# Varying a minibinder against a Bacillus DMP19-domain protein

The target is a DNA mimic protein DMP19 C-terminal domain-containing protein from an unclassified Bacillus; the sequence may cover just one domain.

Target sequence: MKNKAKRNDAPNRDEIWNTVLATLTITEDLEDNPTLRESSILFYYYAELESGGHEAWLNWLSEDIAQAGIDNYLNELTDILKKIGADSYAEILYTYGKDMWELHLALENSGKGEKRFYEIIHKADAAYYKLDGNLQLLIEDYFVENYSQLVGEN

Starting 68-residue minibinder: DEDEEEEEEVKEMIEIANELIEEVEEEVEKSDDEEEIEELEQLIMVLQGFLFFLYVILARIKRKMKRQ

Computed backbone of the complex, before any changes:
Amino acid sequence: MKNKAKRNDAPNRDEIWNTVLATLTITEDLEDNPTLRESSILFYYYAELESGGHEAWLNWLSEDIAQAGIDNYLNELTDILKKIGADSYAEILYTYGKDMWELHLALENSGKGEKRFYEIIHKADAAYYKLDGNLQLLIEDYFVENYSQLVGEN
Amino acid sequence: DEDEEEEEEVKEMIEIANELIEEVEEEVEKSDDEEEIEELEQLIMVLQGFLFFLYVILARIKRKMKRQ
């Protein structure tokens, strides 16, 4: 049954995951598809956390955060996290998100606050790792529930 | 230009990873040895993790290219 998704059959969860990720990487304008945009925001947060923690997330998403403003960016991300049932992850961002961003900017612009920055980063990362993979499951559920909207079968 | 080469290489690795996953899945279907199935399913998990990592790299490359 697992290989039938190649033609038109219902894909399994791994196939859905991979197809959505492929779609996210080839889609140039996410603003026209709100569900795909939200999936992109979720994916980038999850991907960077799994790669290098909140420091990686700040580094790779810094232009997006700066463009939206930290309050707007965090509101959108935490709203999406809560929508998919990831409230515990949203709490991490409520607790540390603004401080992490402001310290990231201070460090990047003037080299100040390095010790405090990494103290906050390590606390946020520890809270993330304590939840031990639940975020992936919630994102997978969201992808499954919204598959047709995400891959253009609307 | 260098970023475009990296993007192309990562896309090729993604294709290879997908082909490997399909091949291992076919071996699972052909096997009636429970120990072999367990080992093959573990390999699929590893390949799936590698595939995820490739998408992370690809996303980073594409973001870097947009900055230029």

The site is mostly helical, spanning target residues D14 to T25, F43 to S51 and N59 to D64, with loop residues R7, N12 and E28. All structures and outcomes here are computed predictions, unverified by experiment.

Replacements always refer to the binder. Each variant is compared with the reference, initially the starting design, and its replacements are kept only if it becomes the new reference.

## E22Q, Q48E and K62Y

Problem: With E22Q in helix 1 and Q48E and K62Y in helix 2, is binding tightened or loosened?

Solution: Loosened, by the look of the prediction. Binder Q48 hydrogen-bonds to target N18; glutamate loses that bond and puts negative charge beside target D14, a plausible cost. Y62 lies against target T25 as lysine does, and position 22 makes no lasting contact.

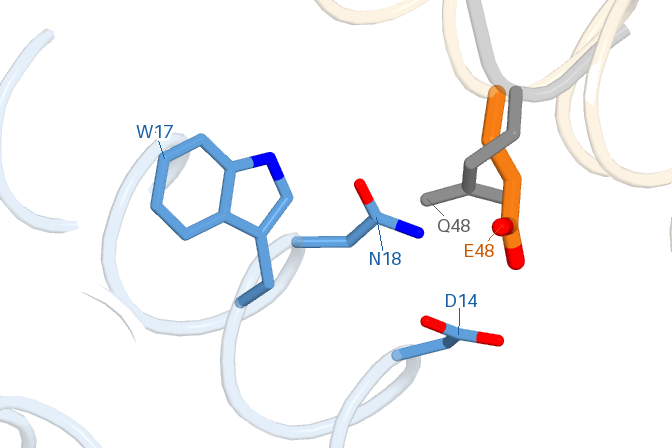
Q48E beside target D14, W17 and N18, with the old side chain gray, the new one orange and target residues blue. The close-ups each come from a single predicted structure, whose polar contacts are dashed; the text follows the consensus of the predictions, so the two can differ.

## L51A and K62M

Problem: Would L51A with K62M, both in helix 2, make a stronger or weaker candidate?

Solution: Much weaker, the model suggests. In the reference, binder L51 rests on target N18 and K62 on target T25. Alanine may leave a gap, but the variant cannot be placed reliably, so its contacts are unknown.

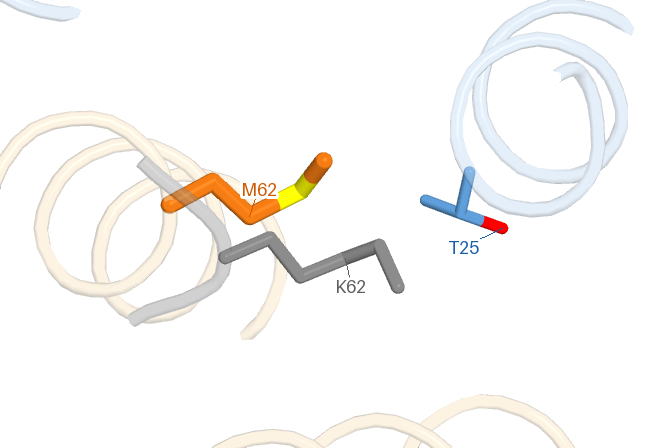
K62M near target T25.

## F52Y and R63P

Problem: Do F52Y and R63P, in helix 2, improve recognition?

Solution: No, predicted recognition worsens greatly, and no dependable pose emerges. Binder F52 nestles among target W17, F43, Y46 and A47, where an added hydroxyl may fit poorly. Proline can distort a helix and cannot reproduce R63's salt bridge to target D64. Either could be responsible.

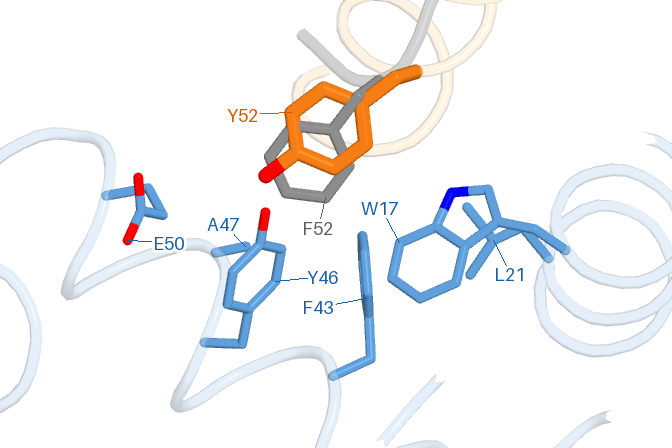
F52Y among target W17, F43, Y46 and A47.

## L51S and R60L

Problem: Would L51S and R60L, in helix 2, be expected to raise or lower binding?

Solution: Lower it sharply, most likely. Serine offers target N18 less surface than leucine, and L60 cannot form arginine's salt bridge to target E48. With the pose uncertain, these explanations remain inferences.

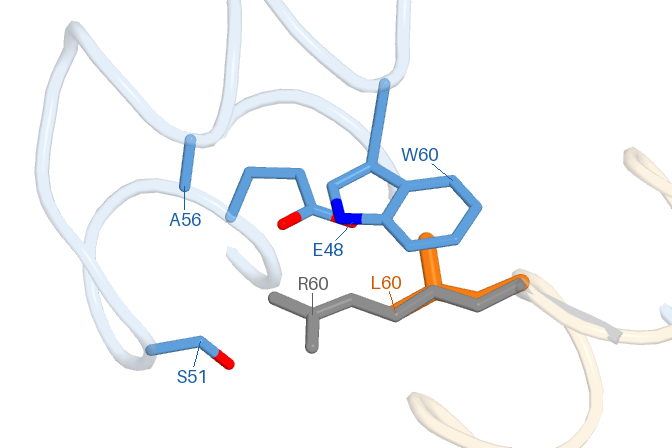
R60L near target E48 and W60, with the variant overlaid on the reference pose.

## E22A and K62E

Problem: Are E22A in helix 1 and K62E in helix 2 harmful or helpful?

Solution: Neither, apparently: predicted binding is similar, and the reference stays. Position 22 remains out of steady contact. E62 only grazes target T25, which binder Y55 now covers. Tolerating a charge reversal suggests that lysine is dispensable here.

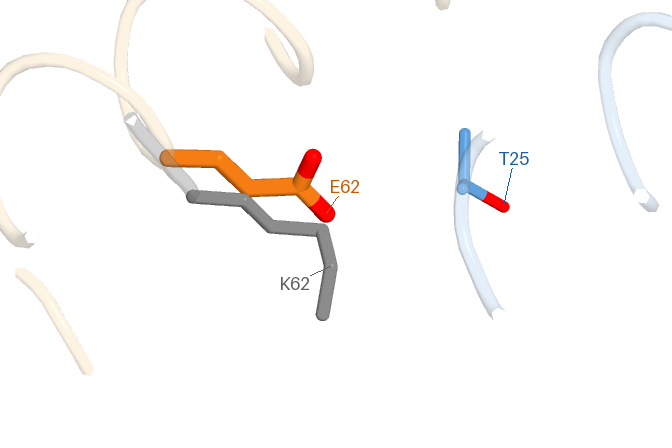
K62E near target T25.

## E22K, Q48N and R60F

Problem: Do E22K in helix 1 and Q48N and R60F in helix 2 improve binding?

Solution: No, predicted binding is worse. Binder N48 hydrogen-bonds to both target D14 and N18, while K22 finds no steady partner. F60 lies against target E48 and W60 but gives up the salt bridge, perhaps leaving that carboxylate short of a polar partner.

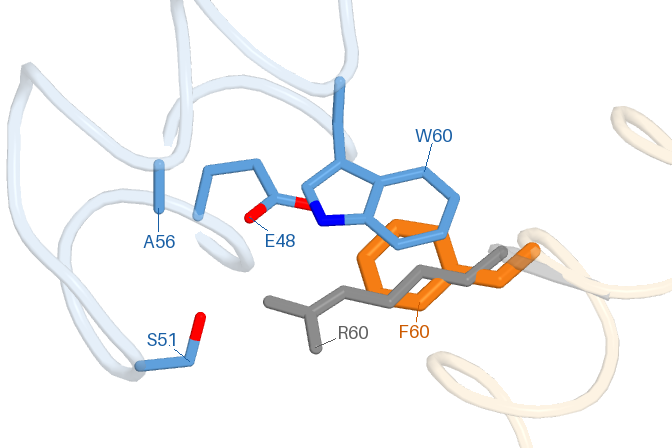
R60F near target E48, S51 and W60.

## Y55F and K64L

Problem: With Y55F and K64L in helix 2, is binding tightened or loosened?

Solution: Tightened, according to the model, and this variant becomes the reference. F55 keeps tyrosine's contacts with target L21 and A22 and adds target N18. L64 reaches target W60, where lysine has no stable contact. Both put nonpolar surface against nonpolar side chains, so either may contribute.

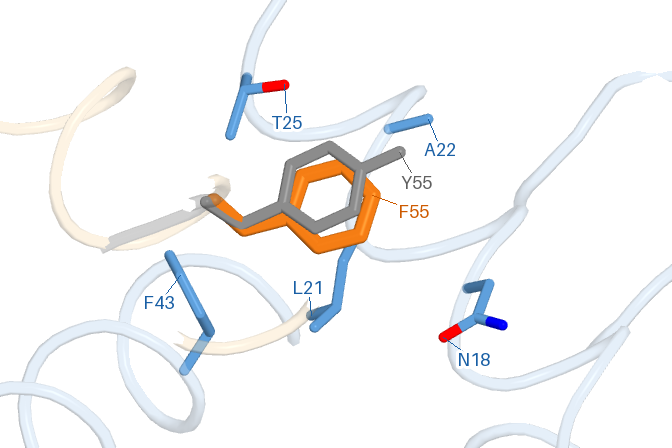
Y55F beside target N18, L21 and A22.

## E25Y, E29D and F55S

Problem: Would E25Y and E29D in helix 1, with F55S in helix 2, make a stronger or weaker candidate?

Solution: Weaker, the prediction suggests. Y25 removes a negative charge near target E15, contacts target N12 and hydrogen-bonds to target D14. However, D29 has less contact with target R7, and little S55 loses the ring's packing against target N18, L21 and A22, plausibly the larger cost.

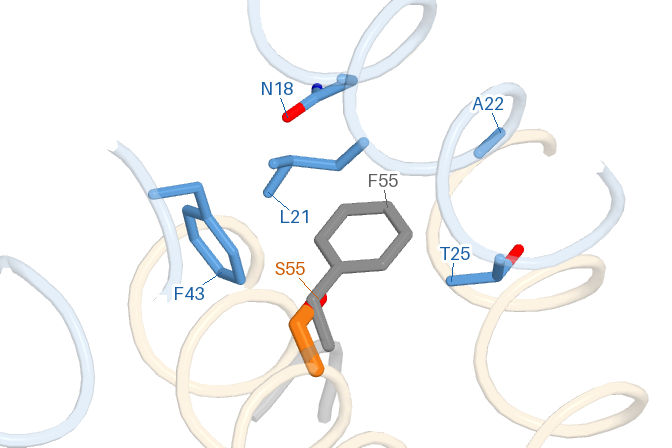
F55S near target L21, A22 and F43.

## E26K, R60S and R67H

Problem: Do E26K in helix 1 and R60S and R67H in helix 2 improve recognition?

Solution: No, modelled recognition worsens greatly. S60 loses the salt bridge to target E48 and scarcely reaches target W60. H67 hydrogen-bonds to target E63 but lacks arginine's salt bridge there and its bond to the target N59 backbone. Position 26 loses only a marginal contact, so the lost arginines seem likelier causes.

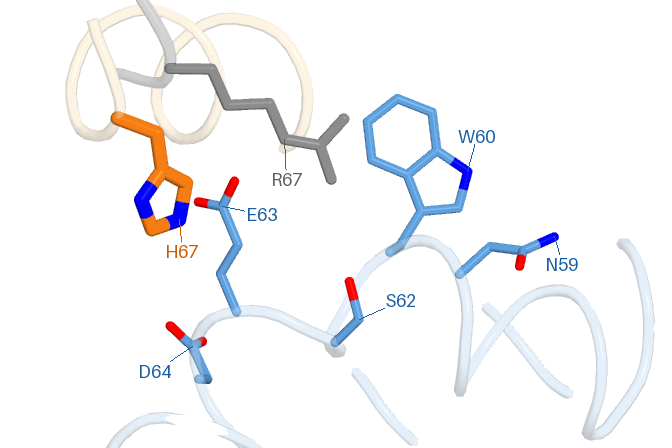
R67H near target N59, W60 and E63.

## I21L, E25K and F55E

Problem: Would I21L and E25K in helix 1, with F55E in helix 2, be expected to raise or lower binding?

Solution: Lower it greatly, most likely; the model finds no convincing pose. I21L is conservative, and K25 should suit the nearby target E15. The likelier difficulty is a carboxylate replacing the ring against nonpolar target L21 and A22.

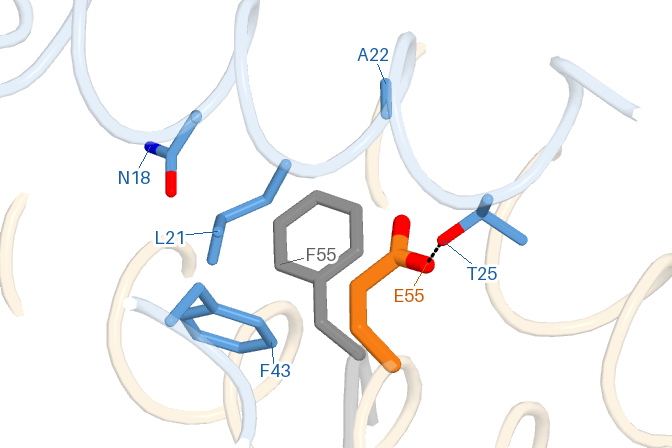
F55E near target N18, L21 and A22.

## N18Q, A59I and R60H

Problem: Are N18Q in helix 1 and A59I and R60H in helix 2 harmful or helpful?

Solution: Helpful in the prediction, so all three enter the reference. Larger I59 extends alanine's contact with target Y44 to target F43. H60 trades the salt bridge for hydrogen bonds and packing with both target E48 and W60, suggesting that a polar ring can substitute for arginine. Binder position 18 still just brushes target N18.

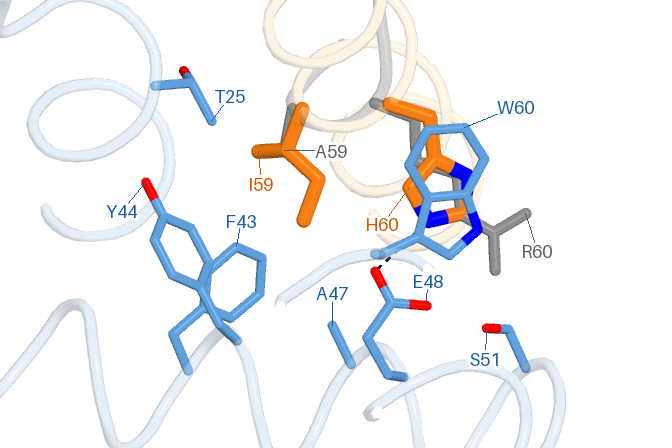
R60H and A59I among target F43, Y44, E48 and W60.

## Q48M and R63N

Problem: Do Q48M and R63N, in helix 2, improve binding?

Solution: No, computed binding is far worse. M48 touches target D14 and N18 without glutamine's hydrogen bond. Short, neutral N63 keeps a bond to the target W60 backbone but loses packing on target Y44 and W60 and the salt bridge to target D64. Binder K66 picks up D64, seemingly without compensating.

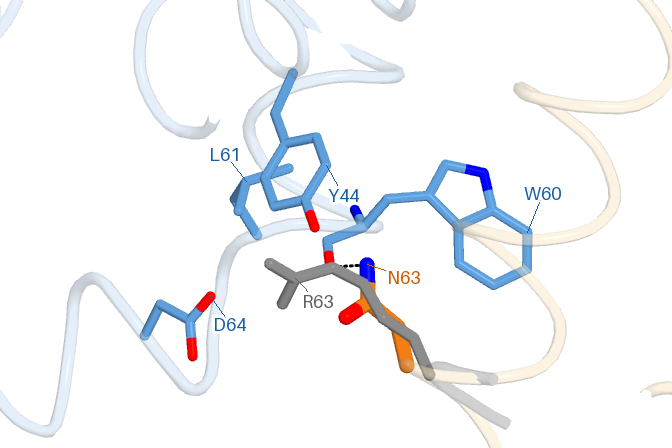
R63N near target Y44, W60 and D64.

## L51H, L64R and R67K

Problem: With L51H, L64R and R67K in helix 2, is binding tightened or loosened?

Solution: Greatly loosened, by the look of the model. H51 gains a hydrogen bond to target N18, but binder Q48 switches its own from there to target D14. R64 loses leucine's contact with target W60. K67, though still positive, forms neither the salt bridge to target E63 nor the bond to the target N59 backbone.

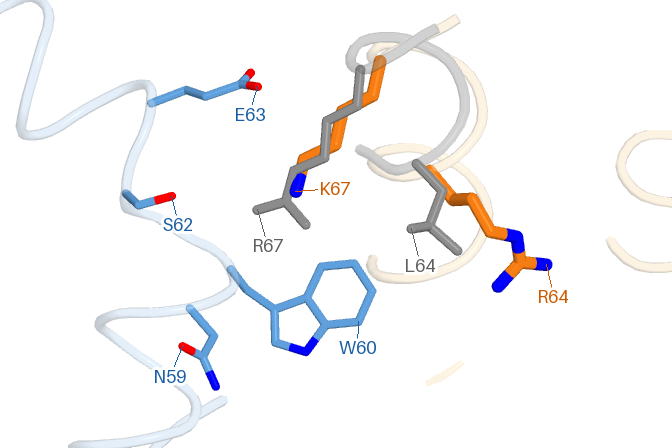
R67K and L64R near target N59, W60 and E63.

## Q48Y and R67H

Problem: Would Q48Y with R67H, both in helix 2, make a stronger or weaker candidate?

Solution: Much weaker, the prediction indicates. Y48 covers target D14 and N18 without hydrogen-bonding. H67 again exchanges the salt bridge and backbone bond for a hydrogen bond to target E63. Arginine's reach and forked, charged tip may be hard to imitate.

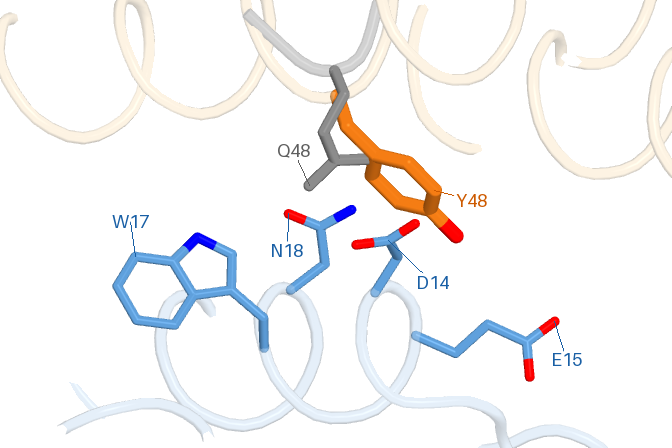
Q48Y beside target D14, E15 and N18.

## V56L, K62P and R67E

Problem: Do V56L, K62P and R67E, in helix 2, improve recognition?

Solution: No, predicted recognition is far poorer. L56 sits more fully on target A47, but the binder shifts and its F52 leaves target W17. Neither P62 nor E67 holds a contact. Proline may disrupt the helix, and glutamate would repel target E63, arginine's partner.

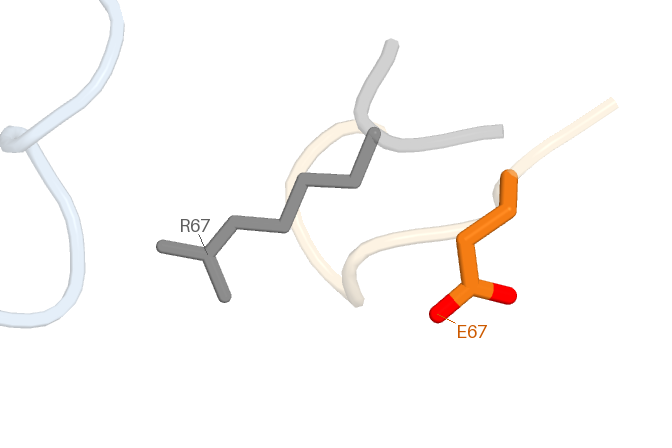
R67E, with the reference binder overlaid on the variant's pose.

## Q48F, F55Y and I59M

Problem: Would Q48F, F55Y and I59M, in helix 2, be expected to raise or lower binding?

Solution: Lower it, most likely. F48 adds contact with target E15 but cannot hydrogen-bond to target N18. Y55 adds target T25, M59 retains target F43 and Y44, and binder F52 loses target E50. The missing hydrogen bond is a possible cause, though nothing isolates it.

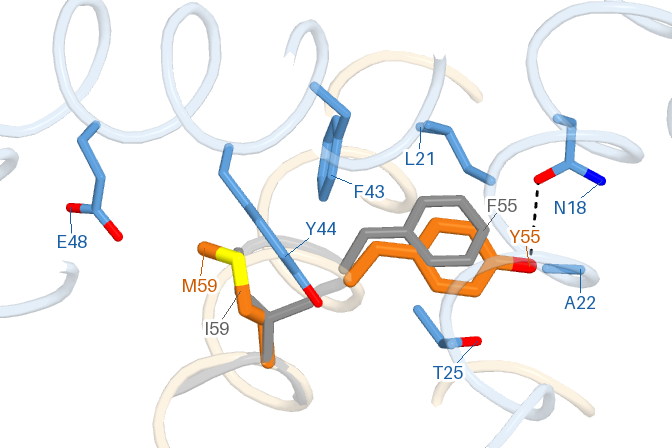
F55Y and I59M near target L21, T25, F43 and Y44.

## E19D, E25Y and E29D

Problem: Are E19D, E25Y and E29D, all in helix 1, harmful or helpful?

Solution: Helpful, the model suggests, and all three join the reference. Y25 exchanges likely repulsion from target E15 for packing on target N12 and D14 and a hydrogen bond to D14. D29 settles against target R7; position 19 has no steady partner. E25Y and E29D fared worse alongside F55S, which points to serine as that variant's problem, although the backgrounds differ.

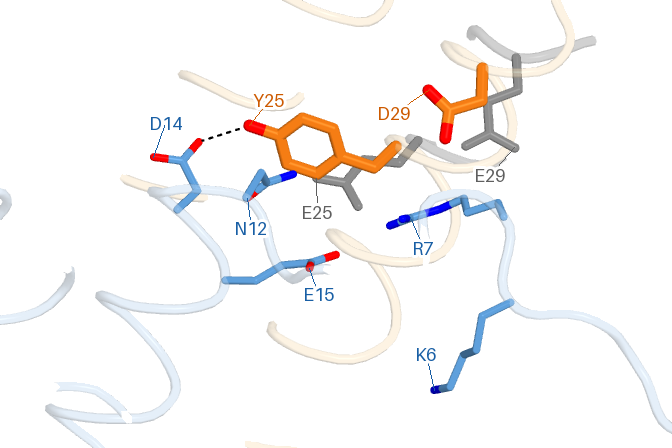
E25Y and E29D near target R7, N12, D14 and E15.

## Q48N and R63K

Problem: Do Q48N and R63K, in helix 2, improve binding?

Solution: No, modelled binding is worse. K63 preserves the salt bridge to target D64 but loses the bond to the target W60 backbone. N48 hydrogen-bonds to target D14 and N18 yet no longer packs on D14, and binder Y25 loses its contacts. Even conservative replacements seem to disturb this network.

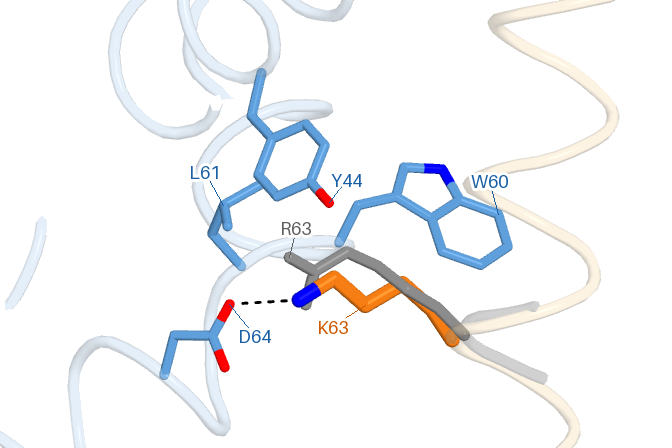
R63K near target W60 and D64.

## Y25N, F55I and H60F

Problem: With Y25N in helix 1 and F55I and H60F in helix 2, is binding tightened or loosened?

Solution: Greatly loosened, in the prediction. I55 still covers target L21 and A22, but N25 loses target N12 and D14, and F60 loses target E48 and W60. The pose shifts, drawing binder F52 off target W17 and F43. Both lost rings can hydrogen-bond, which may help hold the binder in place.

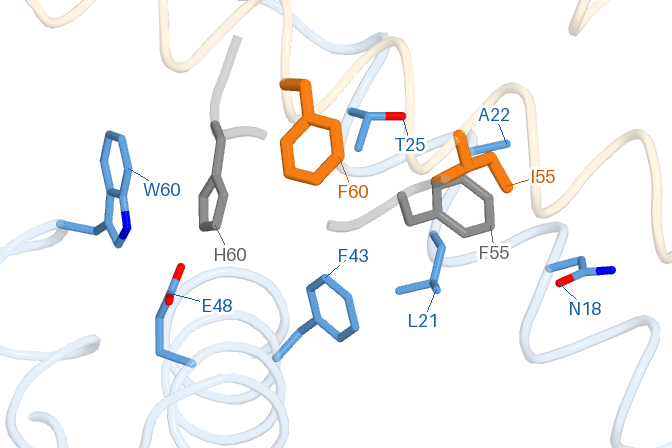
F55I and H60F near target L21, A22, E48 and W60.

## What the predictions favor

The best design carries N18Q, E19D, E25Y, E29D, Y55F, A59I, R60H and K64L. It is predicted to bind far better than the start, with a confidently modelled interface.

Final sequence: DEDEEEEEEVKEMIEIAQDLIEEVYEEVDKSDDEEEIEELEQLIMVLQGFLFFLFVILIHIKRLMKRQ

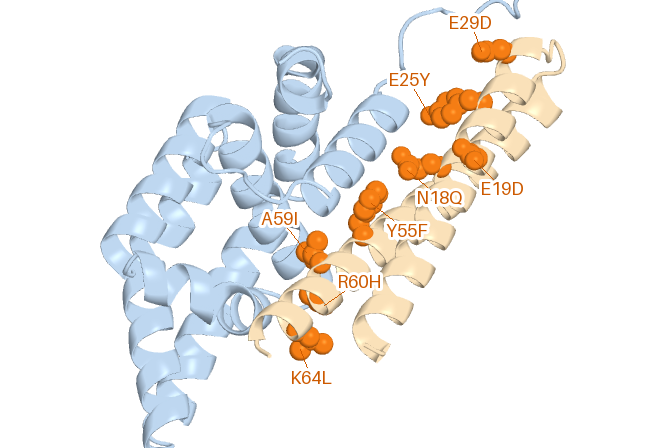
The final complex, with the target pale blue, the binder pale orange and side chains that differ from the start as orange spheres.

Because replacements came in groups, preferences at single positions are inferences. The predictions favor a nonpolar center on binder helix 2: F52 among target W17, F43, Y46 and A47, F55 on target L21 and A22, and I59 on target F43 and Y44. Binder L51, L58 and L64 extend this packing to target N18, T25 and W60 respectively.

Around that center, they favor side chains that both pack and hydrogen-bond: binder Y25 at target D14, Q48 at target D14 and N18, and H60 at target E48 and W60. Arginines at binder 63 and 67 pair with target D64 and E63 while also bonding to the target backbone.

The predictions disfavor small or polar side chains at binder 51, serine or glutamate at 55, purely nonpolar ones at 48 or 60, and proline within helix 2. They also argue against acidic groups facing the target's acidic residues, and against replacing either arginine, even with lysine.